Side-chain replacements in a minibinder against an Oceanospirillum YfcL family protein

The starting design is a 64-residue minibinder that lays its second and third helices across a largely helical face of its target, a YfcL family protein from Oceanospirillum.

Target sequence: MDSFIERADKLSHILREMEKSAAEDELFALGYLIPQLTLVAEYVEPQPHFDQCFTDWLEQVFADDKLSINDQKQIMTLWQSAIEKAGQ

Starting design: SAEQVAITQEVEGLLAQKKDDAVISLLKEVEKTVRTPGERSWVLDLVEASIAAIPIGKIAEKRQ

Predicted complex (target, then binder):
Amino acid sequence: MDSFIERADKLSHILREMEKSAAEDELFALGYLIPQLTLVAEYVEPQPHFDQCFTDWLEQVFADDKLSINDQKQIMTLWQSAIEKAGQ
Amino acid sequence: SAEQVAITQEVEGLLAQKKDDAVISLLKEVEKTVRTPGERSWVLDLVEASIAAIPIGKIAEKRQ
Repeated sequence: MDSFIERADKLSHILREMEKSAAEDELFALGYLIPQLTLVAEYVEPQPHFDQCFTDWLEQVFADDKLSINDQKQIMTLWQSAIEKAGQ
Repeated sequence: SAEQVAITQEVEGLLAQKKDDAVISLLKEVEKTVRTPGERSWVLDLVEASIAAIPIGKIAEKRQ
């Protein structure tokens, strides 16, 4: 059993549910998050807590992708919202 | 639609050239054009596919 992959699947499902009611200006942010969850779960060395591992990954790729501050804030807001929904 | 196919091909070309910042700029521009549920679904698919292609290179670099 690998809770790292199970957590990534749960969060991906939650983000896809959020897509159903998302505003048009949230589409890029959601599309940015979802594919990376699967990649991180498969290719990054497993760690005790998936959520923090993915948060650290996002911070790294934000700089690499040269995202605007507004894009970074929007993505983190949506990510934190997914974590809150999953934590219930 | 022919316009959606042309945009998809442009993204694929930019990805092949490793122009990640141009891909992101194009995706943000396309996001602004969404008017209908069909366009919304198509844009989500486009963004997801494009972003998946970008991190693969970064993952390979971080394996070092």

Binder helix 2 gathers around target Phe28, while helix 3 runs from target Leu27 past Gly31 and Pro35 to Leu39 and Trp57. Acidic target residues, including Glu19, Glu24, Asp25, Asp64 and Asp65, border this nonpolar strip. All structures and binding outcomes described here come from computation rather than experiment. Each mutant is made from, and compared with, the working design, the best sequence up to that point. Replacements always refer to the binder.

The first mutant, Lys58Arg, alters a helix 3 lysine that lies against target Asp64 and forms a salt bridge with Asp65. The change is predicted to be neutral. Arginine pairs with both aspartates and reaches target Val61, but the added contacts bring no evident gain, and lysine stays.

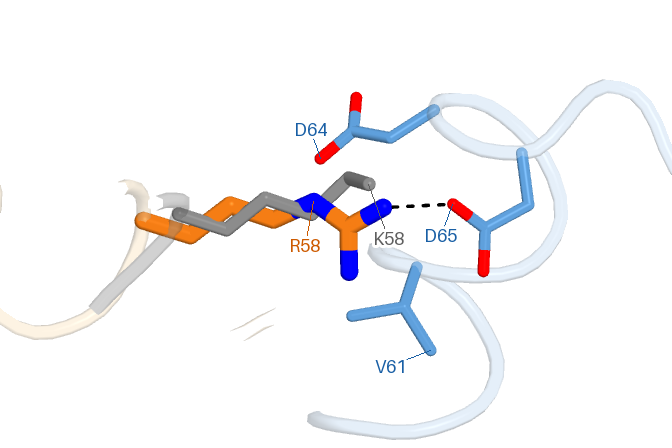
Lys58Arg near target Val61, Asp64 and Asp65, with the old side chain in gray, the new one in orange and target residues in blue. Throughout, dashed lines are the polar contacts of just the one model drawn; the text follows the consensus of the predictions, so the two can differ.

One turn along, Lys62Arg replaces a lysine that rests on target Trp57 and hydrogen-bonds to Gln60. Predicted affinity is about the same. Arginine keeps both interactions and adds a salt bridge to target Asp64, perhaps too exposed to water to be worth much. It is not retained.

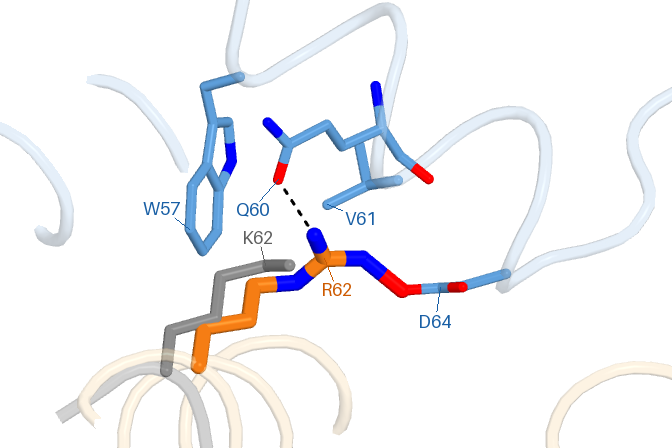
Lys62Arg beside target Trp57, Gln60, Val61 and Asp64.

Glu31Arg/Glu48Arg reverses two charges. Binder Glu31 touches target Glu24 and Asp25 and hydrogen-bonds to the backbone of Leu27 and Phe28. Binder Glu48 pairs with target Arg16, contacts Gly31 and Pro35, and lies near the like-charged Glu19. The pair is expected to reduce affinity sharply, and the model finds no reliable placement for the binder. Arginine probably cannot fill the glutamates' polar roles, although the two effects cannot be separated here.

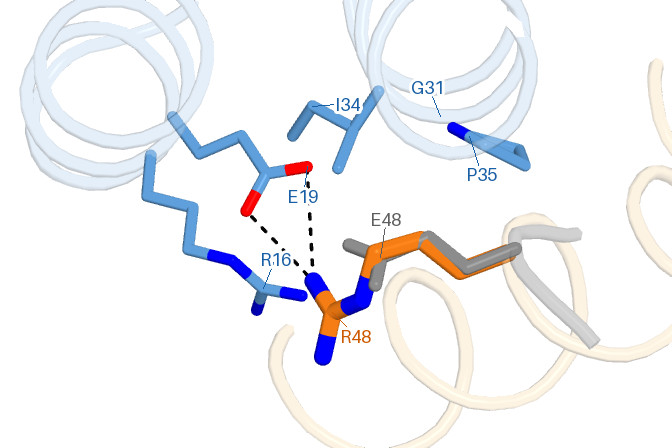
Glu48Arg with target Arg16, Glu19, Gly31, Ile34 and Pro35.

Val43Tyr enlarges a helix 3 residue that only grazes target Leu27. Predicted affinity increases, and this mutant becomes the working design. The tyrosine settles against that leucine, plausibly covering nonpolar surface beyond the reach of valine, while binder Val34 loosens its contact with target Glu24.

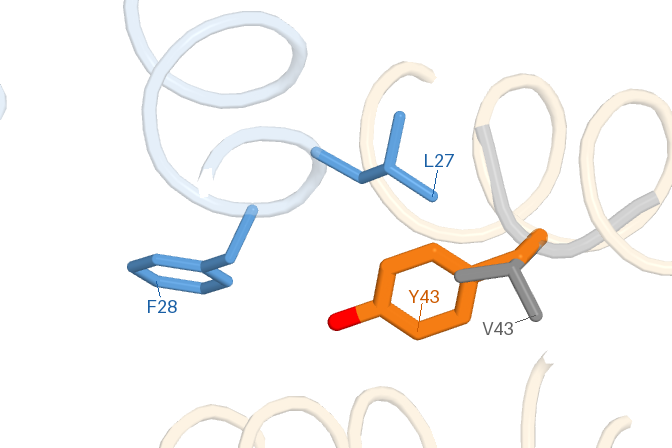
Val43Tyr next to target Leu27 and Phe28.

The neighboring replacement, Leu44Asn, changes a leucine that sits against target Glu19 and Leu27. It is predicted to be strongly deleterious. No dependable bound structure emerges, but a likely cause is the cost of taking a polar amide out of water and placing it beside the target leucine.

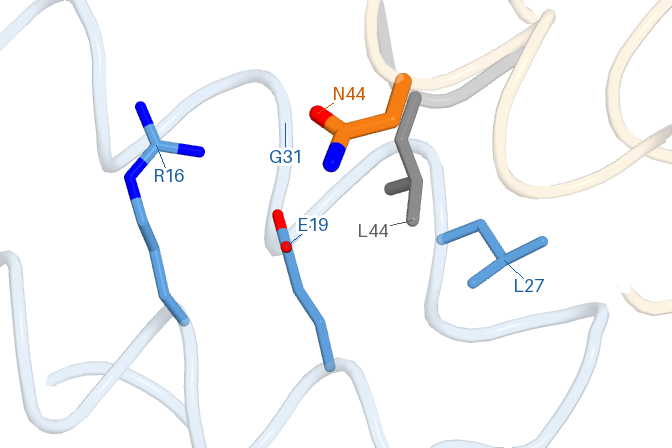
Leu44Asn, laid onto the earlier design's pose, with target Arg16, Glu19, Leu27 and Gly31.

Glu31Arg next appears alone, replacing the helix 2 glutamate that bonds to the backbone of target Leu27 and Phe28. Predicted affinity decreases. Arginine still touches target Glu24 and Asp25, but the backbone bonds disappear. A carboxylate can accept hydrogen bonds from backbone NH groups, which seems to matter more than offering a positive charge to nearby acids.

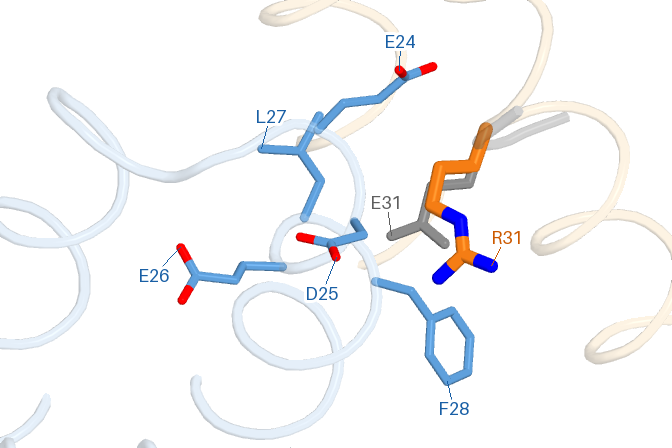
Glu31Arg alongside target residues Glu24 to Phe28.

Arg40His exchanges a helix 3 arginine that hydrogen-bonds to the backbone of target Glu19 and Ala22 and leans on Leu27. The predicted effect is neutral, so arginine remains. Histidine gives up those bonds and contacts target Glu24 and Leu27. Binder Glu31 leaves target Glu24, but binder Arg35 forms a salt bridge to it and binder Tyr43 reaches target Phe28, which may compensate.

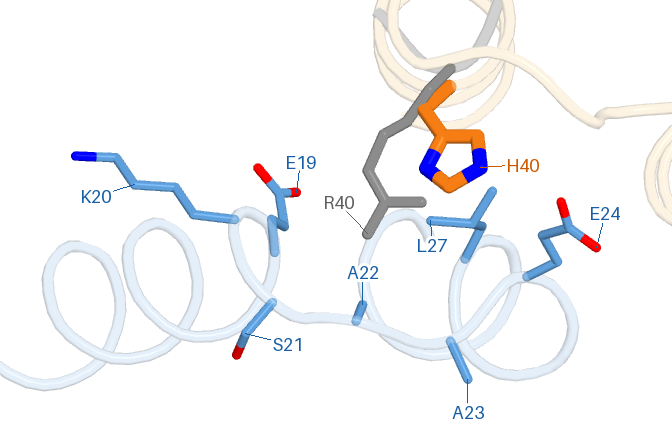
Arg40His with target residues Glu19 to Glu24 and Leu27.

In Ala52Phe, an aromatic ring replaces a helix 3 methyl group that scarcely reaches target Pro35 and Leu39. Affinity is expected to stay much the same, and alanine is kept. The ring does lie against both residues, so added nonpolar contact is evidently not always enough.

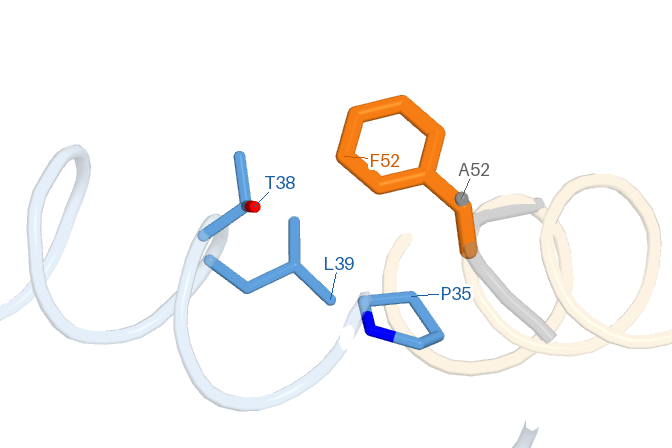
Ala52Phe near target Pro35, Thr38 and Leu39.

Ser50Ala/Gly57Arg changes two helix 3 residues that have no persistent contact with the target. The combination is predicted to be beneficial, and both replacements are carried forward. Neither new residue engages the target steadily, so direct contacts do not explain the gain. Both favor helix more than their predecessors, and binder Asp20 no longer sits near the like-charged target Asp65; either effect could contribute.

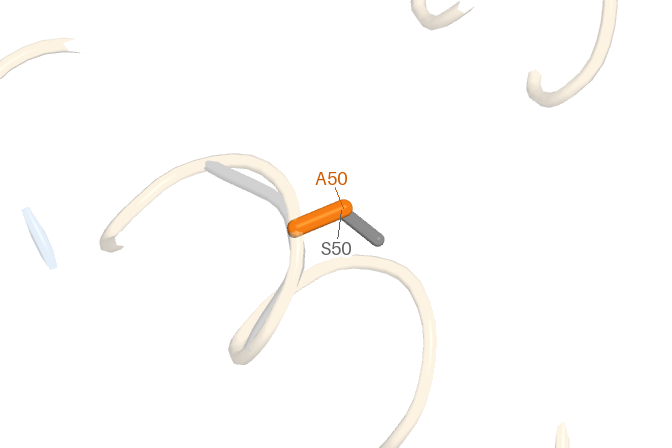
Ser50Ala, with no target residue close enough to be drawn.

Val47Ile adds one carbon to a helix 3 side chain seated on target Phe28 and Gly31. This is expected to reduce affinity. Isoleucine keeps the same partners, but binder Glu48 loses target Gly31, and contacts with target Gln36 and Tyr43 appear farther along. The extra bulk may shift the helix at a closely fitted spot.

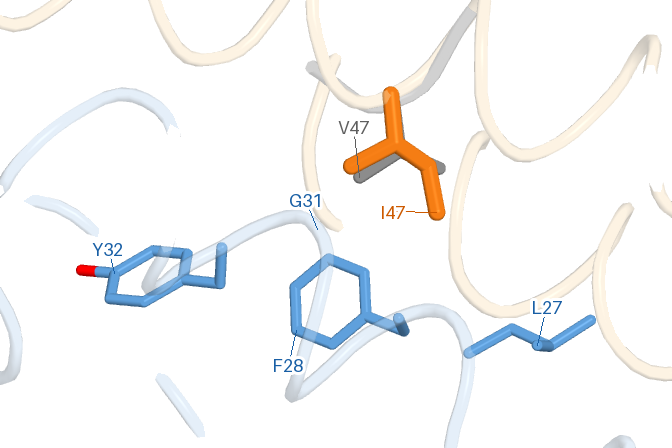
Val47Ile among target Leu27, Phe28, Gly31 and Tyr32.

Ile54Tyr alters a helix 3 residue in marginal contact with target Asp65. The replacement is predicted to be deleterious, even though tyrosine lies against that aspartate and hydrogen-bonds to it. The contacts offer no clear explanation, although stripping water from the carboxylate may cost more than the bond returns.

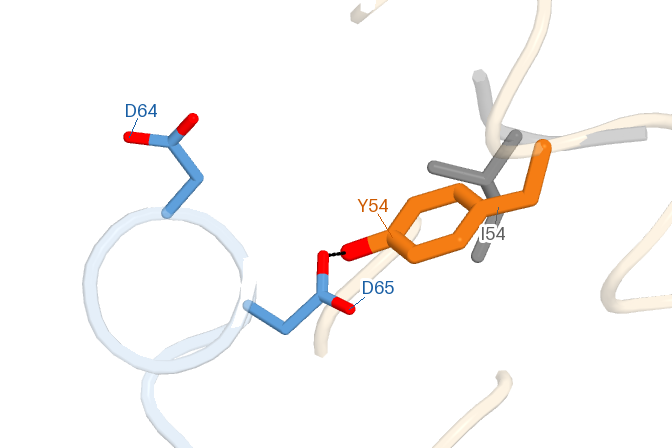
Ile54Tyr beside target Asp64 and Asp65.

Val34Leu/Leu44Asn involves a loop valine that skims target Glu24 and Leu27, and the leucine resting on target Glu19 and Leu27. Predicted affinity decreases steeply. Binder Leu34 remains peripheral, while Asn44 keeps target Glu19 but loses Leu27. Given its earlier result alone, the asparagine is the probable cause.

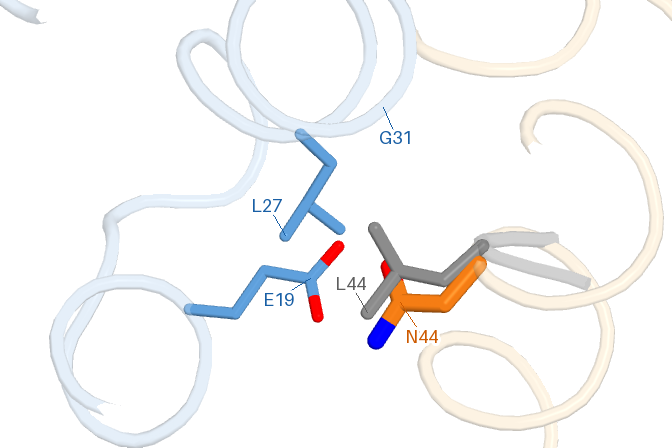
Leu44Asn with target Glu19, Leu27 and Gly31.

Asp21Gln removes the charge from a helix 2 residue that forms a salt bridge with target Lys66. It is expected to enhance affinity and joins the working design. Glutamine lies against the lysine instead, and binder Lys58 also loses its salt bridge to target Asp65. The contacts alone do not account for the gain, but less negative charge near an acidic surface may help.

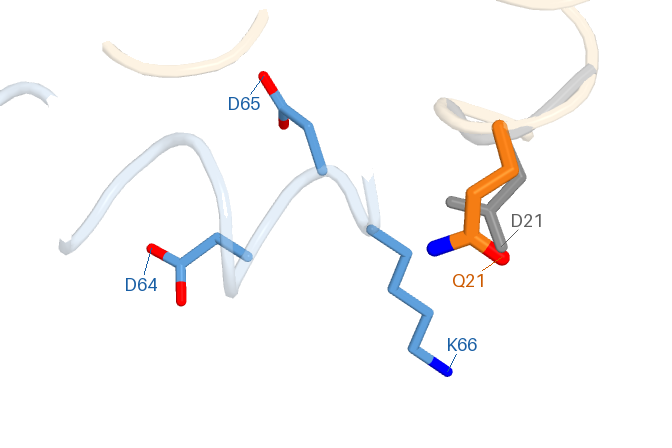
Asp21Gln near target Asp64, Asp65 and Lys66.

Glu31His/Arg63Tyr replaces the glutamate bonded to the backbone of target Leu27 and Phe28, along with a helix 3 arginine that brushes target Tyr43. Together they are predicted to be deleterious. Histidine still touches the leucine and phenylalanine but bonds to the backbone of target Glu24 instead, and binder Tyr63 finds no lasting partner. Loss of the original backbone bonds is a plausible cause, though it is not isolated.

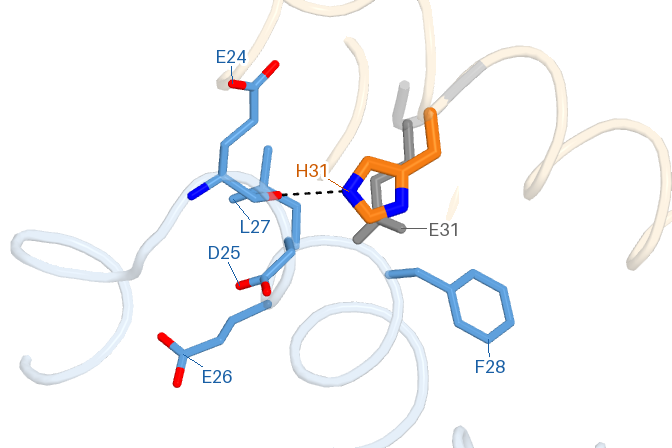
Glu31His alongside target residues Glu24 to Phe28.

Glu31Lys/Ile51Trp changes the same glutamate and a helix 3 isoleucine nestled among target Phe28, Tyr32 and Pro35. Predicted affinity falls. Lysine bonds to the backbone of target Asp25 in place of the original sites, and tryptophan leaves target Pro35 and hydrogen-bonds to Asp65. Binder Ile24 and Lys28 both lose target Phe28, suggesting that one or both replacements unseat helix 2.

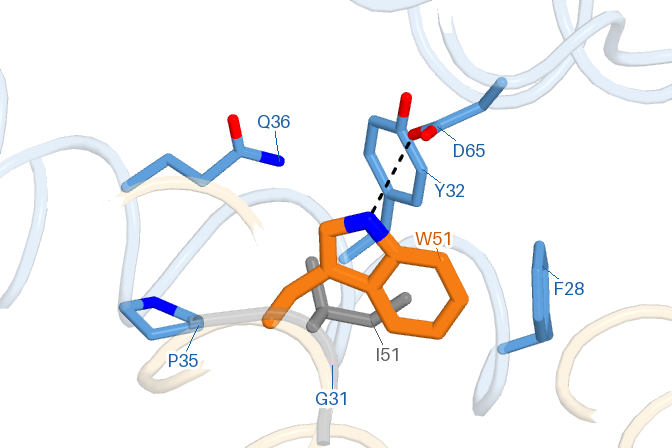
Ile51Trp among target Phe28, Tyr32, Pro35, Gln36 and Asp65.

Leu27Ala/Glu31His shortens the binder's own Leu27, which rests on target Phe28, and again replaces the backbone-bonding glutamate. A large reduction in affinity is expected. Alanine still touches the ring, but histidine makes only glancing contact with target Glu24 and Asp25, and binder Val47 loses target Phe28. Weakening two adjacent supports probably loosens the fit around that ring.

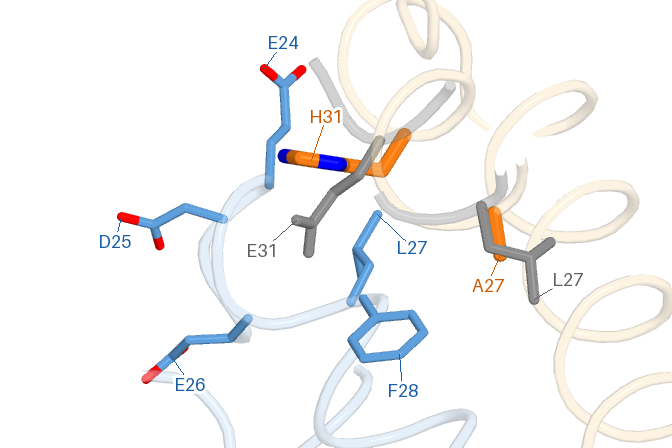
Leu27Ala/Glu31His with target residues Glu24 to Phe28.

Ile24Val/Ile51Val trims two isoleucines, the first touching target Phe28, Asp65 and Leu67 from helix 2, the second touching target Phe28, Tyr32 and Pro35. The mutant is predicted to be deleterious. Binder Val24 loses target Asp65, binder Val51 trades target Phe28 for Gln36, and binder Asp20 again approaches target Asp65. Thinner packing and renewed repulsion may both play a part.

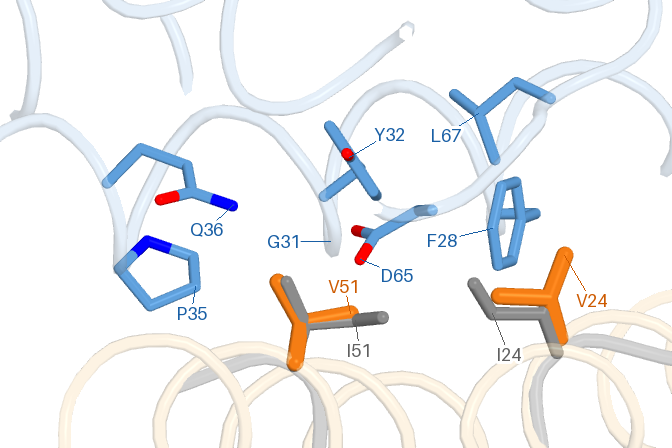
Ile24Val/Ile51Val near target Phe28, Tyr32, Pro35, Gln36, Asp65 and Leu67.

Pro55Gln/Lys58Arg replaces a helix 3 proline lying on target Leu39 and a lysine that now hardly reaches target Asp64 and Asp65. Predicted affinity increases, and both enter the working design. Glutamine contacts target Leu39 and Val61, arginine restores the salt bridge to target Asp65, and binder Ile51 gains target Gln36. Removing proline may also relieve helix strain. Lys58Arg alone was neutral, but in a design where lysine still made the bridge, so neither replacement can take sole credit.

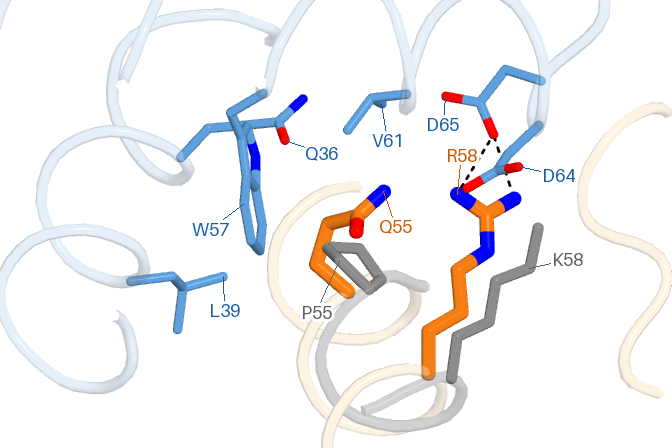
Pro55Gln/Lys58Arg with target Gln36, Leu39, Trp57, Val61, Asp64 and Asp65.

Leu44Ala/Ile51Val shrinks the leucine on target Glu19 and Leu27 and the isoleucine on target Tyr32, Pro35 and Gln36. The pair is predicted to be neutral and is not adopted. Valine keeps its partners, whereas alanine only grazes target Glu19. New contacts, including a salt bridge from binder Arg40 to target Glu24, may offset the loss. Tolerance of alanine suggests that the difficulty with asparagine here lies more in its polarity than in lost leucine contacts.

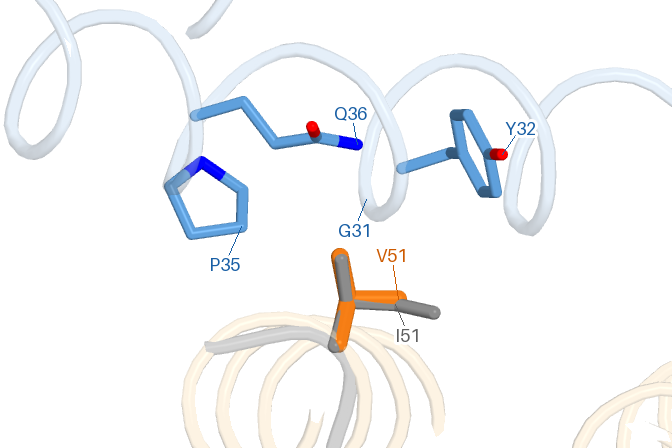
Ile51Val among target Gly31, Tyr32, Pro35 and Gln36.

The best design overall is Asp21Gln/Val43Tyr/Ser50Ala/Pro55Gln/Gly57Arg/Lys58Arg. Its interface is modelled with confidence, and its predicted affinity is far above that of the starting design.

Final design: SAEQVAITQEVEGLLAQKKDQAVISLLKEVEKTVRTPGERSWYLDLVEAAIAAIQIRRIAEKRQ

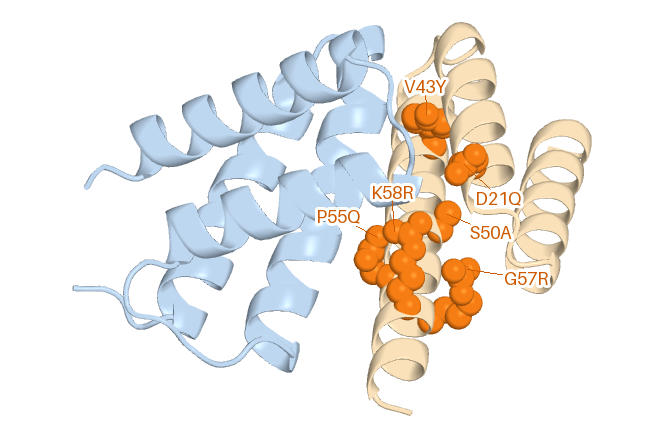
The final complex, with the target in pale blue, the binder in pale orange and side chains that differ from the start as orange spheres.

The predictions favor a binder that covers the target's nonpolar strip with closely fitted side chains. Binder Ile24, Leu27 and Val47 surround target Phe28, binder Tyr43 and Leu44 cover target Leu27, and binder Ile51 meets target Tyr32 and Pro35. The clearest polar preference is glutamate at binder position 31, bonded to the target backbone; every mutant that replaces it has lower predicted affinity. Salt bridges from binder Lys28, Glu48 and Arg58 to target Asp71, Arg16 and Asp65, respectively, line the edge, although their individual worth is not established.

Elsewhere on the binder, the predictions prefer neutral glutamine at position 21 and helix-friendly residues in helix 3, introduced as the pairs Ala50/Arg57 and Gln55/Arg58. They disfavor asparagine at 44, the bulkier isoleucine at 47, tyrosine at 54, and trimming 24 and 51 together. An extra salt bridge or aromatic contact at the margin need not raise predicted affinity, so preserving the backbone bonds and the fit around target Leu27 and Phe28 comes first.